Shaping a nanobody for a Chloroflexota nucleotidyltransferase domain

The chemical problem at this site was its patchwork surface. The target, a nucleotidyltransferase domain-containing protein from Chloroflexota, presented aromatic and aliphatic side chains among acids, arginines and small polar groups. A binder had to cover the greasy parts without burying polar groups that it could not pair. All structures and outcomes here were computed, and none was measured at the bench.

Target sequence: MVASQVELATKIDDFVYRLRSAVRVELVILYGSHARGKANEWSDIDIAVVSPEFEGKSAFEVQEIIARSTVGRAYRISPIGYPSSEYHNPRRHPFLGEIIRTGRVVYEARRD

Starting nanobody: EVQLVESGGGLVQAGGSLRLSCVASGISIEKNLLAWYRQPPGNERDWVATIFHRNPFYADSVKGRFTVSRDNAKNTLYLQMNSLEPEDTATYYCWDELANIWGQGTLVTVSS

The predicted pose of the binder on its target:
Amino acid sequence: MVASQVELATKIDDFVYRLRSAVRVELVILYGSHARGKANEWSDIDIAVVSPEFEGKSAFEVQEIIARSTVGRAYRISPIGYPSSEYHNPRRHPFLGEIIRTGRVVYEARRD
Amino acid sequence: EVQLVESGGGLVQAGGSLRLSCVASGISIEKNLLAWYRQPPGNERDWVATIFHRNPFYADSVKGRFTVSRDNAKNTLYLQMNSLEPEDTATYYCWDELANIWGQGTLVTVSS
Repeated sequence: MVASQVELATKIDDFVYRLRSAVRVELVILYGSHARGKANEWSDIDIAVVSPEFEGKSAFEVQEIIARSTVGRAYRISPIGYPSSEYHNPRRHPFLGEIIRTGRVVYEARRD
Repeated sequence: EVQLVESGGGLVQAGGSLRLSCVASGISIEKNLLAWYRQPPGNERDWVATIFHRNPFYADSVKGRFTVSRDNAKNTLYLQMNSLEPEDTATYYCWDELANIWGQGTLVTVSS
């Protein structure tokens, strides 16, 4: 249990580190089976990535940015990117609202 | 041309089952972020289920009764609906969030 949680955190931290080389990351939310403590060895690590740099981009463009920035990081991480405006006002995106309700923040940028 | 086409809706008695299909053409749905939404008569469109990679997610109102799945060989998204209730009456839509493409919908009517 403790070792698997350290591995999870390490994988997420490495992924975020790589992503931050390409975009400013406001926060990352872990959701799904890992956040609920129901994950098994086959479970993807579901994370939502929130960035002000995703504003005005299509969902496809956002996912391309994430994919390019994290090539070679096959930790079974399933990242979904969202613009900061949608995170802060998720009414029009019920799935993001569910992610926020059930997930937990695992990275948050320092305020400047 | 890119299309999503839902089918499998119909009239069913409470307690019954239906399987909805959403066939994609012009795009591959493999690894895409795919969802089912429903619009009850006179109401806004509500989120039902999402599948990303192999991970399904469900609204609380359908957990344990509905199963979302994907068949990449047939380029088809499915929604298996069991133990149907009259409040499940709605037009069901599939959505490819990354492509931002909606299907035309299939009507499900559950009679008591």

Numbering runs sequentially along each chain, without an antibody scheme. In the starting model, the binder's CDR2 lay across target Tyr31, Asp46, Ser78, Ile80 and Phe95, CDR1 touched Ile80, and CDR3 reached Ala59, Phe60, Gln63 and His93. Framework Trp47 rested against target Pro94, Phe95 and Glu98. Every swap was made in the binder, on the best design so far, called the current lead.

The first trial changed threonine 50 to isoleucine and phenylalanine 57 to tyrosine, both in CDR2, and the predicted interaction was badly undermined. Thr50 had packed against target Phe95, and Phe57 against target Tyr31, Gly32 and Phe95. The variant could not be docked reliably. A larger branch or an added hydroxyl may have crowded this shared patch, but either swap could have been responsible. The starting design remained the current lead.

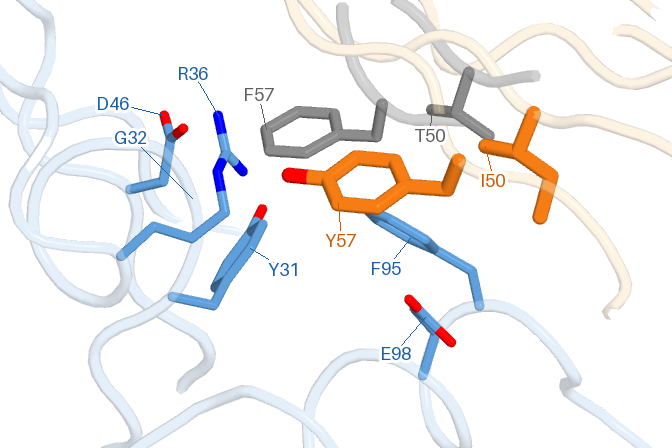
Phenylalanine 57 to tyrosine and threonine 50 to isoleucine near target Tyr31 and Phe95, with old side chains gray, new ones orange and target residues blue. Only one of the repeated predictions is pictured each time, with dashes for its possible hydrogen bonds; a bond that most other predictions lack is treated as absent in the text.

Introduced into the current lead, phenylalanine 57 to valine and glutamate 97 to proline produced a large loss in predicted binding. Valine lacked the ring that had covered target Tyr31 and Phe95, while proline could not replace the hydrogen bond from CDR3's Glu97 to target His93. With no trustworthy pose, both explanations stayed tentative, and the pair was dropped.

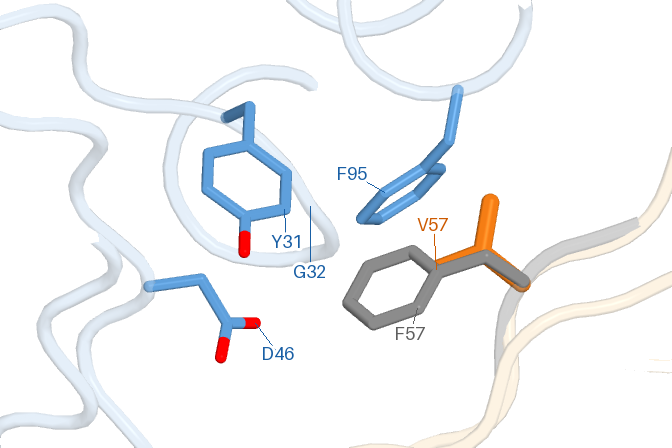
Phenylalanine 57 to valine, overlaid on the earlier pose beside target Tyr31, Gly32 and Phe95.

Next came phenylalanine 52 to leucine, arginine 54 to tryptophan and leucine 98 to tyrosine, giving what was probably a far weaker binder. Phe52 had lain against target Ser78 and Ile80. Leu98 had touched target Ala59 and Gln63 and shared a backbone hydrogen bond with Phe60. Removing Arg54 should have eased repulsion from target Arg76, but no dependable complex emerged to show it. None of the three was kept.

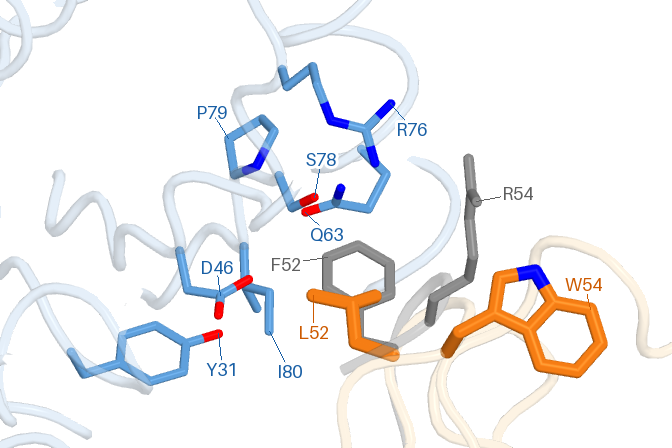
Phenylalanine 52 to leucine and arginine 54 to tryptophan near target Arg76, Ser78 and Ile80.

With histidine 53 to asparagine and alanine 99 to leucine, the nanobody was predicted to bind more strongly. In CDR2, His53 had merely leaned on target Ser78, whereas Asn53 hydrogen bonded to it. In CDR3, Leu99 grazed target Phe60, where alanine had made no lasting contact. Pairing a compact amide with the serine looked the likelier benefit, though the swaps were not separated. Both entered the current lead.

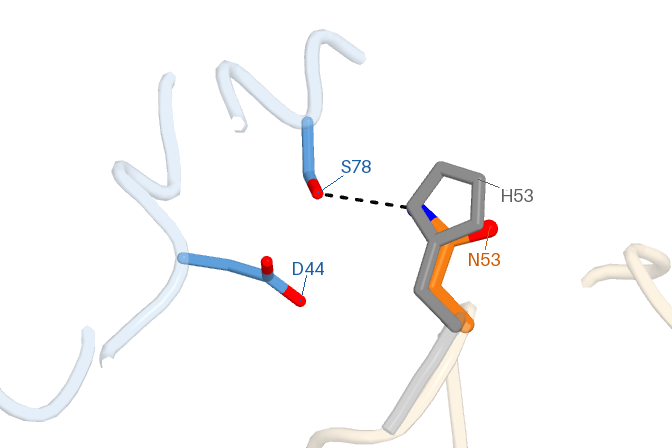
Histidine 53 to asparagine beside target Asp44 and Ser78.

Leucine 98 to valine and leucine 99 to isoleucine made the binder less sticky in the model. Val98 kept the backbone bond to target Phe60 and packed against that residue, but gave up target Ala59. Ile99 lost the light touch on Phe60, and framework Tyr37 came away from target Pro94. Side chains branching so near the backbone may have fitted this stretch of CDR3 less well. Both leucines stayed.

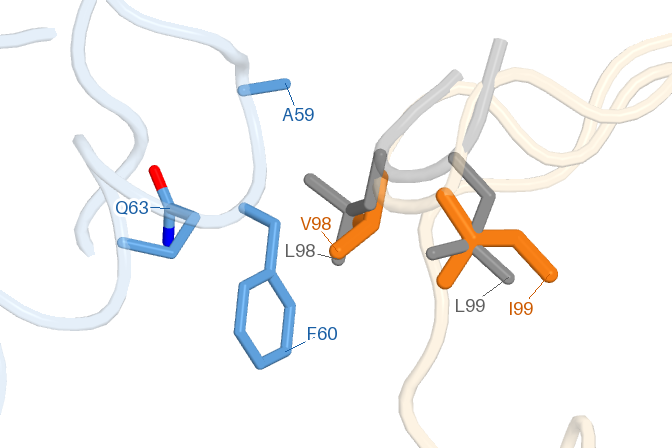
Leucine 98 to valine and leucine 99 to isoleucine facing target Ala59, Phe60 and Gln63.

After leucine 98 to phenylalanine and asparagine 100 to aspartate, the predicted interaction was reinforced. Phe98 preserved the backbone bond to target Phe60 and packed on Gln63 in place of Ala59. Position 100 made no steady contact in either form. The ring may have covered the target helix better, although an indirect effect of the new charge could not be excluded. Both swaps were carried forward.

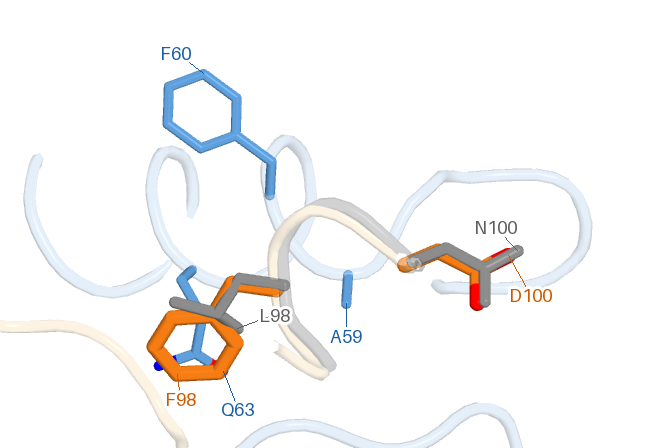
Leucine 98 to phenylalanine and asparagine 100 to aspartate, with target Ala59, Phe60 and Gln63.

Asparagine 55 to tyrosine, together with glutamate 97 to leucine, produced a steep loss in computed binding. Asn55 had been hydrogen bonding to target Asp44 and Asp46, an arrangement a bulky phenol would probably struggle to copy. Glu97 had only brushed target Ala59, Tyr82 and His93 in this lead. The variant had no reliable placement and was set aside.

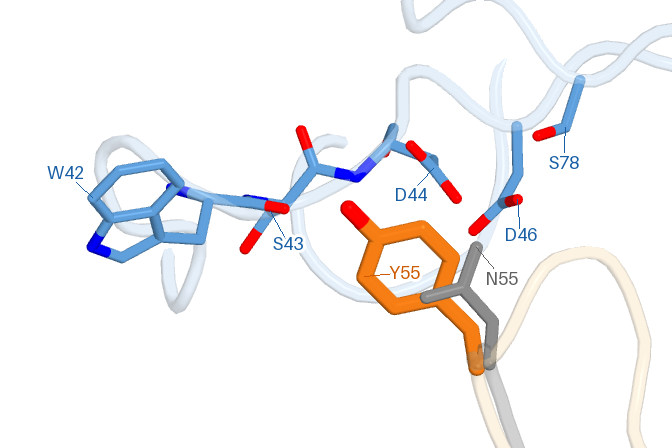
Asparagine 55 to tyrosine, superimposed on the earlier pose near target Asp44 and Asp46.

Versus the current lead, the variant with threonine 50 to serine and phenylalanine 98 to leucine was probably an equally good binder. Ser50 still met target Phe95, and Leu98 packed against target Ala59, Phe60 and Gln63. Binder Leu33 and Phe52 picked up Phe95 as Trp47 let go of it. Position 50 apparently tolerated a smaller residue, and the tie cautioned against crediting the earlier gain to Phe98 alone. The lead was unchanged.

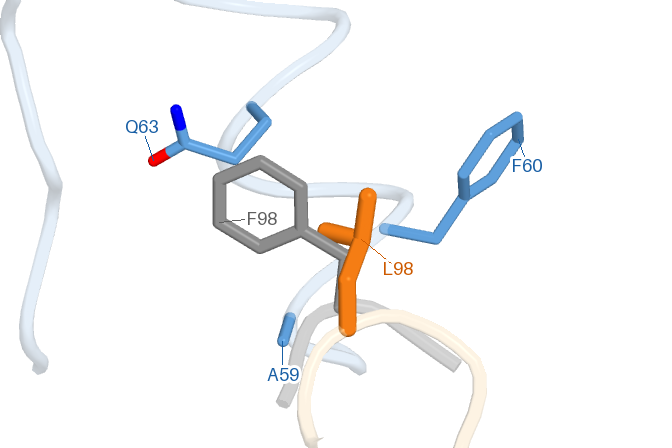
Phenylalanine 98 to leucine against target Ala59, Phe60 and Gln63.

The following trial combined lysine 31 to asparagine and leucine 33 to proline in CDR1 with proline 56 to alanine in CDR2, and the model favored it over the current lead. Positions 31 and 56 had no steady target contact before or after. Pro33 only skimmed target Ile80 and Phe95, where leucine had packed on Ile80. Elsewhere, binder Phe52 gained target Phe95, Asn53 gained a hydrogen bond to target Asp46, and Phe57 reached target Glu98. Removing one proline and adding another may have reseated the loops. All three swaps were adopted.

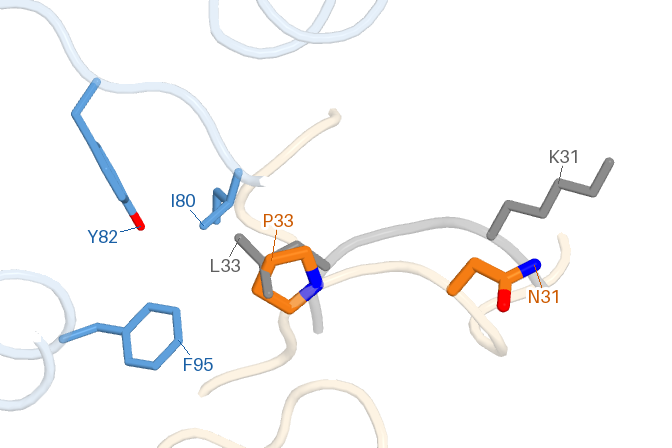
Leucine 33 to proline and lysine 31 to asparagine, with target Ile80, Tyr82 and Phe95.

Phenylalanine 52 to tryptophan, asparagine 53 to lysine and phenylalanine 57 to glycine left the binder less sticky by prediction. Trp52 hydrogen bonded to target Tyr31 and kept Phe95 but lost Ile80. Lys53 simply rested on target Ser78, without asparagine's bonds to Ser78 and Asp46, and Gly57 hardly reached the patch its ring had covered. A new salt bridge from framework Lys63 to target Glu98 apparently could not compensate, so the current lead stood.

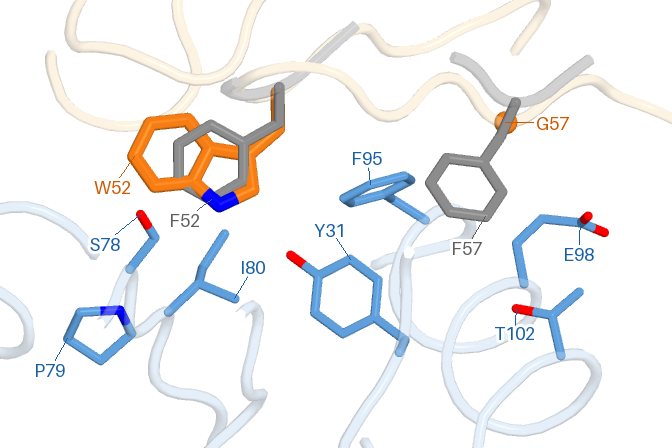
Phenylalanine 52 to tryptophan and phenylalanine 57 to glycine among target Tyr31, Ile80, Phe95 and Glu98.

Proline 33 to phenylalanine with glutamate 97 to leucine severely undermined the modelled interaction. By then Glu97 was hydrogen bonding to target Tyr82 and His93, which a leucine side chain could not do. A ring at 33 may also have been too large beside target Ile80 and Phe95. No credible pose was found, as in both earlier trials that replaced Glu97, and the swaps were discarded.

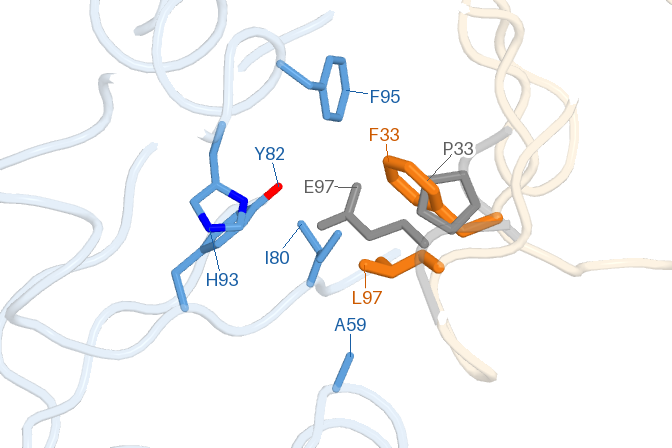
Glutamate 97 to leucine and proline 33 to phenylalanine near target Ile80, Tyr82, His93 and Phe95.

Glutamate 30 to serine and arginine 54 to lysine produced essentially no net change in predicted binding. Position 30 in CDR1 had no steady contact either way. Arg54 had just grazed target Trp42 and Ser43, and lysine kept its charge while losing that touch. Both positions seemed peripheral, and neither swap was retained.

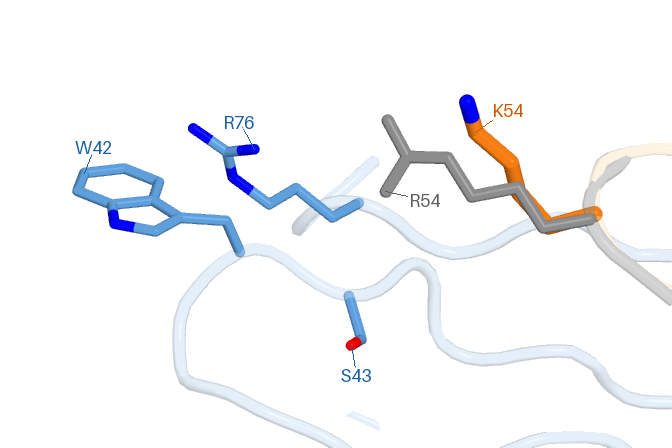
Arginine 54 to lysine near target Trp42, Ser43 and Arg76.

The variant carrying threonine 50 to tyrosine and phenylalanine 52 to arginine was probably a much weaker binder. Tyr50 still packed on target Phe95. Arg52 kept target Ile80 and hydrogen bonded to Ser78 and the backbone of Ser78 and Pro79, but left Phe95. The nanobody shifted, and Asn53 lost target Asp46. Bulk and charge in this largely nonpolar spot may have cost more than the new bonds returned. The lead held.

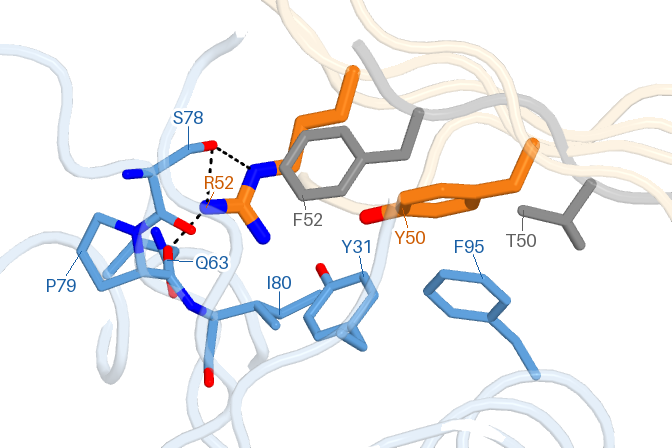
Phenylalanine 52 to arginine and threonine 50 to tyrosine by target Ser78, Pro79, Ile80 and Phe95.

With threonine 50 to arginine and asparagine 53 to arginine, the computed grip weakened sharply. Arg50 stayed on target Phe95 and bonded to Tyr31. Arg53 bonded to target Ser78 and the Ile77 backbone, but not to Asp46. The pose moved again, separating binder Phe52 from target Phe95 and Trp47 from target Pro94. The long side chains seemed to find partners at the expense of the surrounding fit, and were not kept.

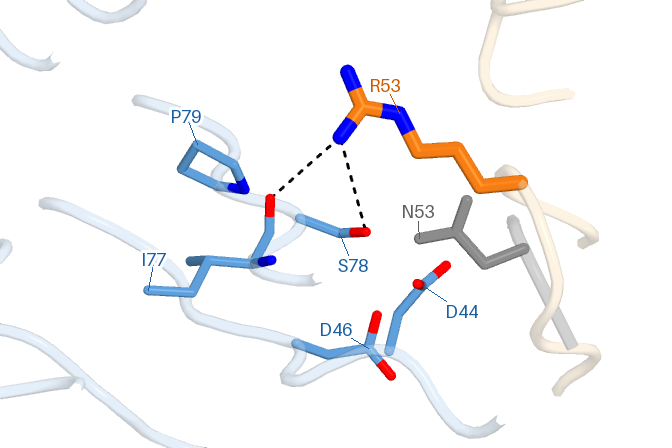
Asparagine 53 to arginine beside target Asp46, Ile77 and Ser78.

Due to phenylalanine 52 to tryptophan and asparagine 55 to arginine, the predicted interaction was greatly undermined. Trp52 again bonded to target Tyr31, this time keeping Ile80 and losing Phe95. Arg55 formed a salt bridge with target Asp46 and a hydrogen bond to Ser33, but gave up asparagine's packing on Tyr31, while binder Asn53 lost Asp46. Even a complementary charge apparently could not make up for the disturbed arrangement, and the lead stayed.

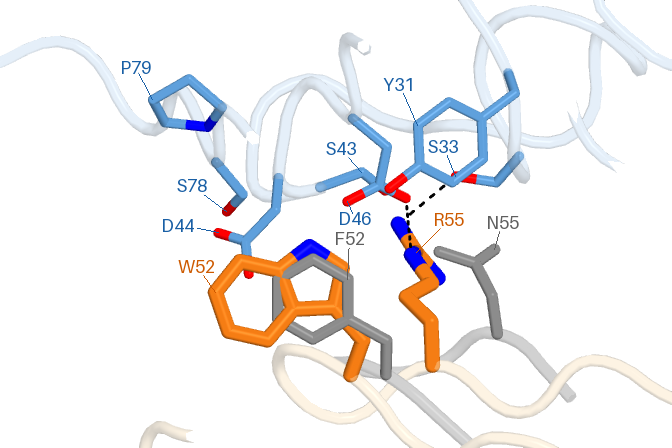
Asparagine 55 to arginine and phenylalanine 52 to tryptophan near target Tyr31, Ser33 and Asp46.

Asparagine 53 to threonine, asparagine 55 to alanine and phenylalanine 98 to threonine produced a large drop in expected binding. The swaps removed both amides that had bonded to target Asp46, along with the ring that had packed on target Gln63 and Ile80. The model could not settle on a complex, so their separate costs were unknown, and all were dropped.

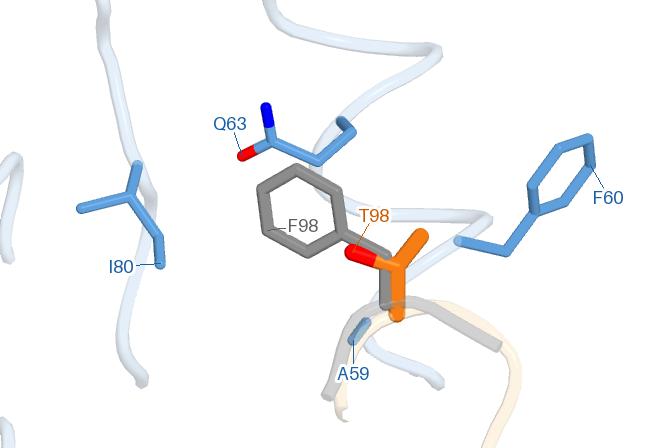
Phenylalanine 98 to threonine, with target Ala59, Phe60, Gln63 and Ile80.

The best design overall was therefore the lead that emerged from the proline swaps. It differed from the start by Asn31, Pro33, Asn53, Ala56, Phe98, Leu99 and Asp100, had a confidently modelled interface, and was predicted to bind far better.

Final nanobody: EVQLVESGGGLVQAGGSLRLSCVASGISIENNPLAWYRQPPGNERDWVATIFNRNAFYADSVKGRFTVSRDNAKNTLYLQMNSLEPEDTATYYCWDEFLDIWGQGTLVTVSS

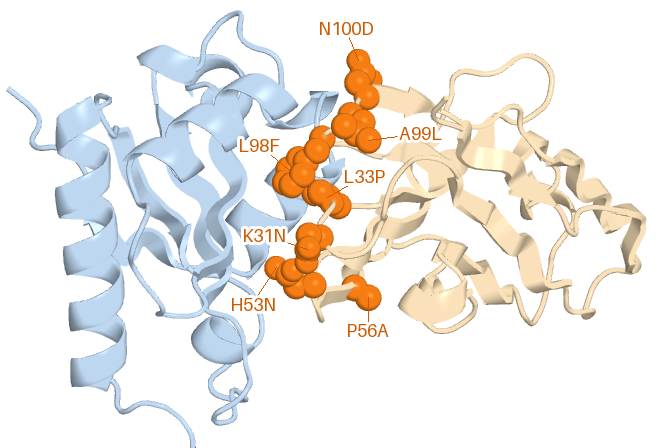
The final complex, with the target pale blue, the binder pale orange and side chains that differ from the start as orange spheres.

The predictions favored a binder that covered target Tyr31, Ile80 and Phe95 with phenylalanines at 52 and 57, kept a small threonine or serine at 50, and rested Trp47 on target Pro94 and Glu98. They favored compact asparagines at 53 and 55 for target Asp46 and Ser78, and glutamate at 97 for target Tyr82 and His93. Position 98 suited phenylalanine or leucine, packing on target Gln63 beside the backbone bond to Phe60. Since swaps always came in groups, these preferences remained inferences. The things to avoid were bulk at 50, long positive side chains at 50, 52, 53 or 55, a nonpolar residue at 97, and any new hydrogen bond or salt bridge that came at the cost of the existing fit.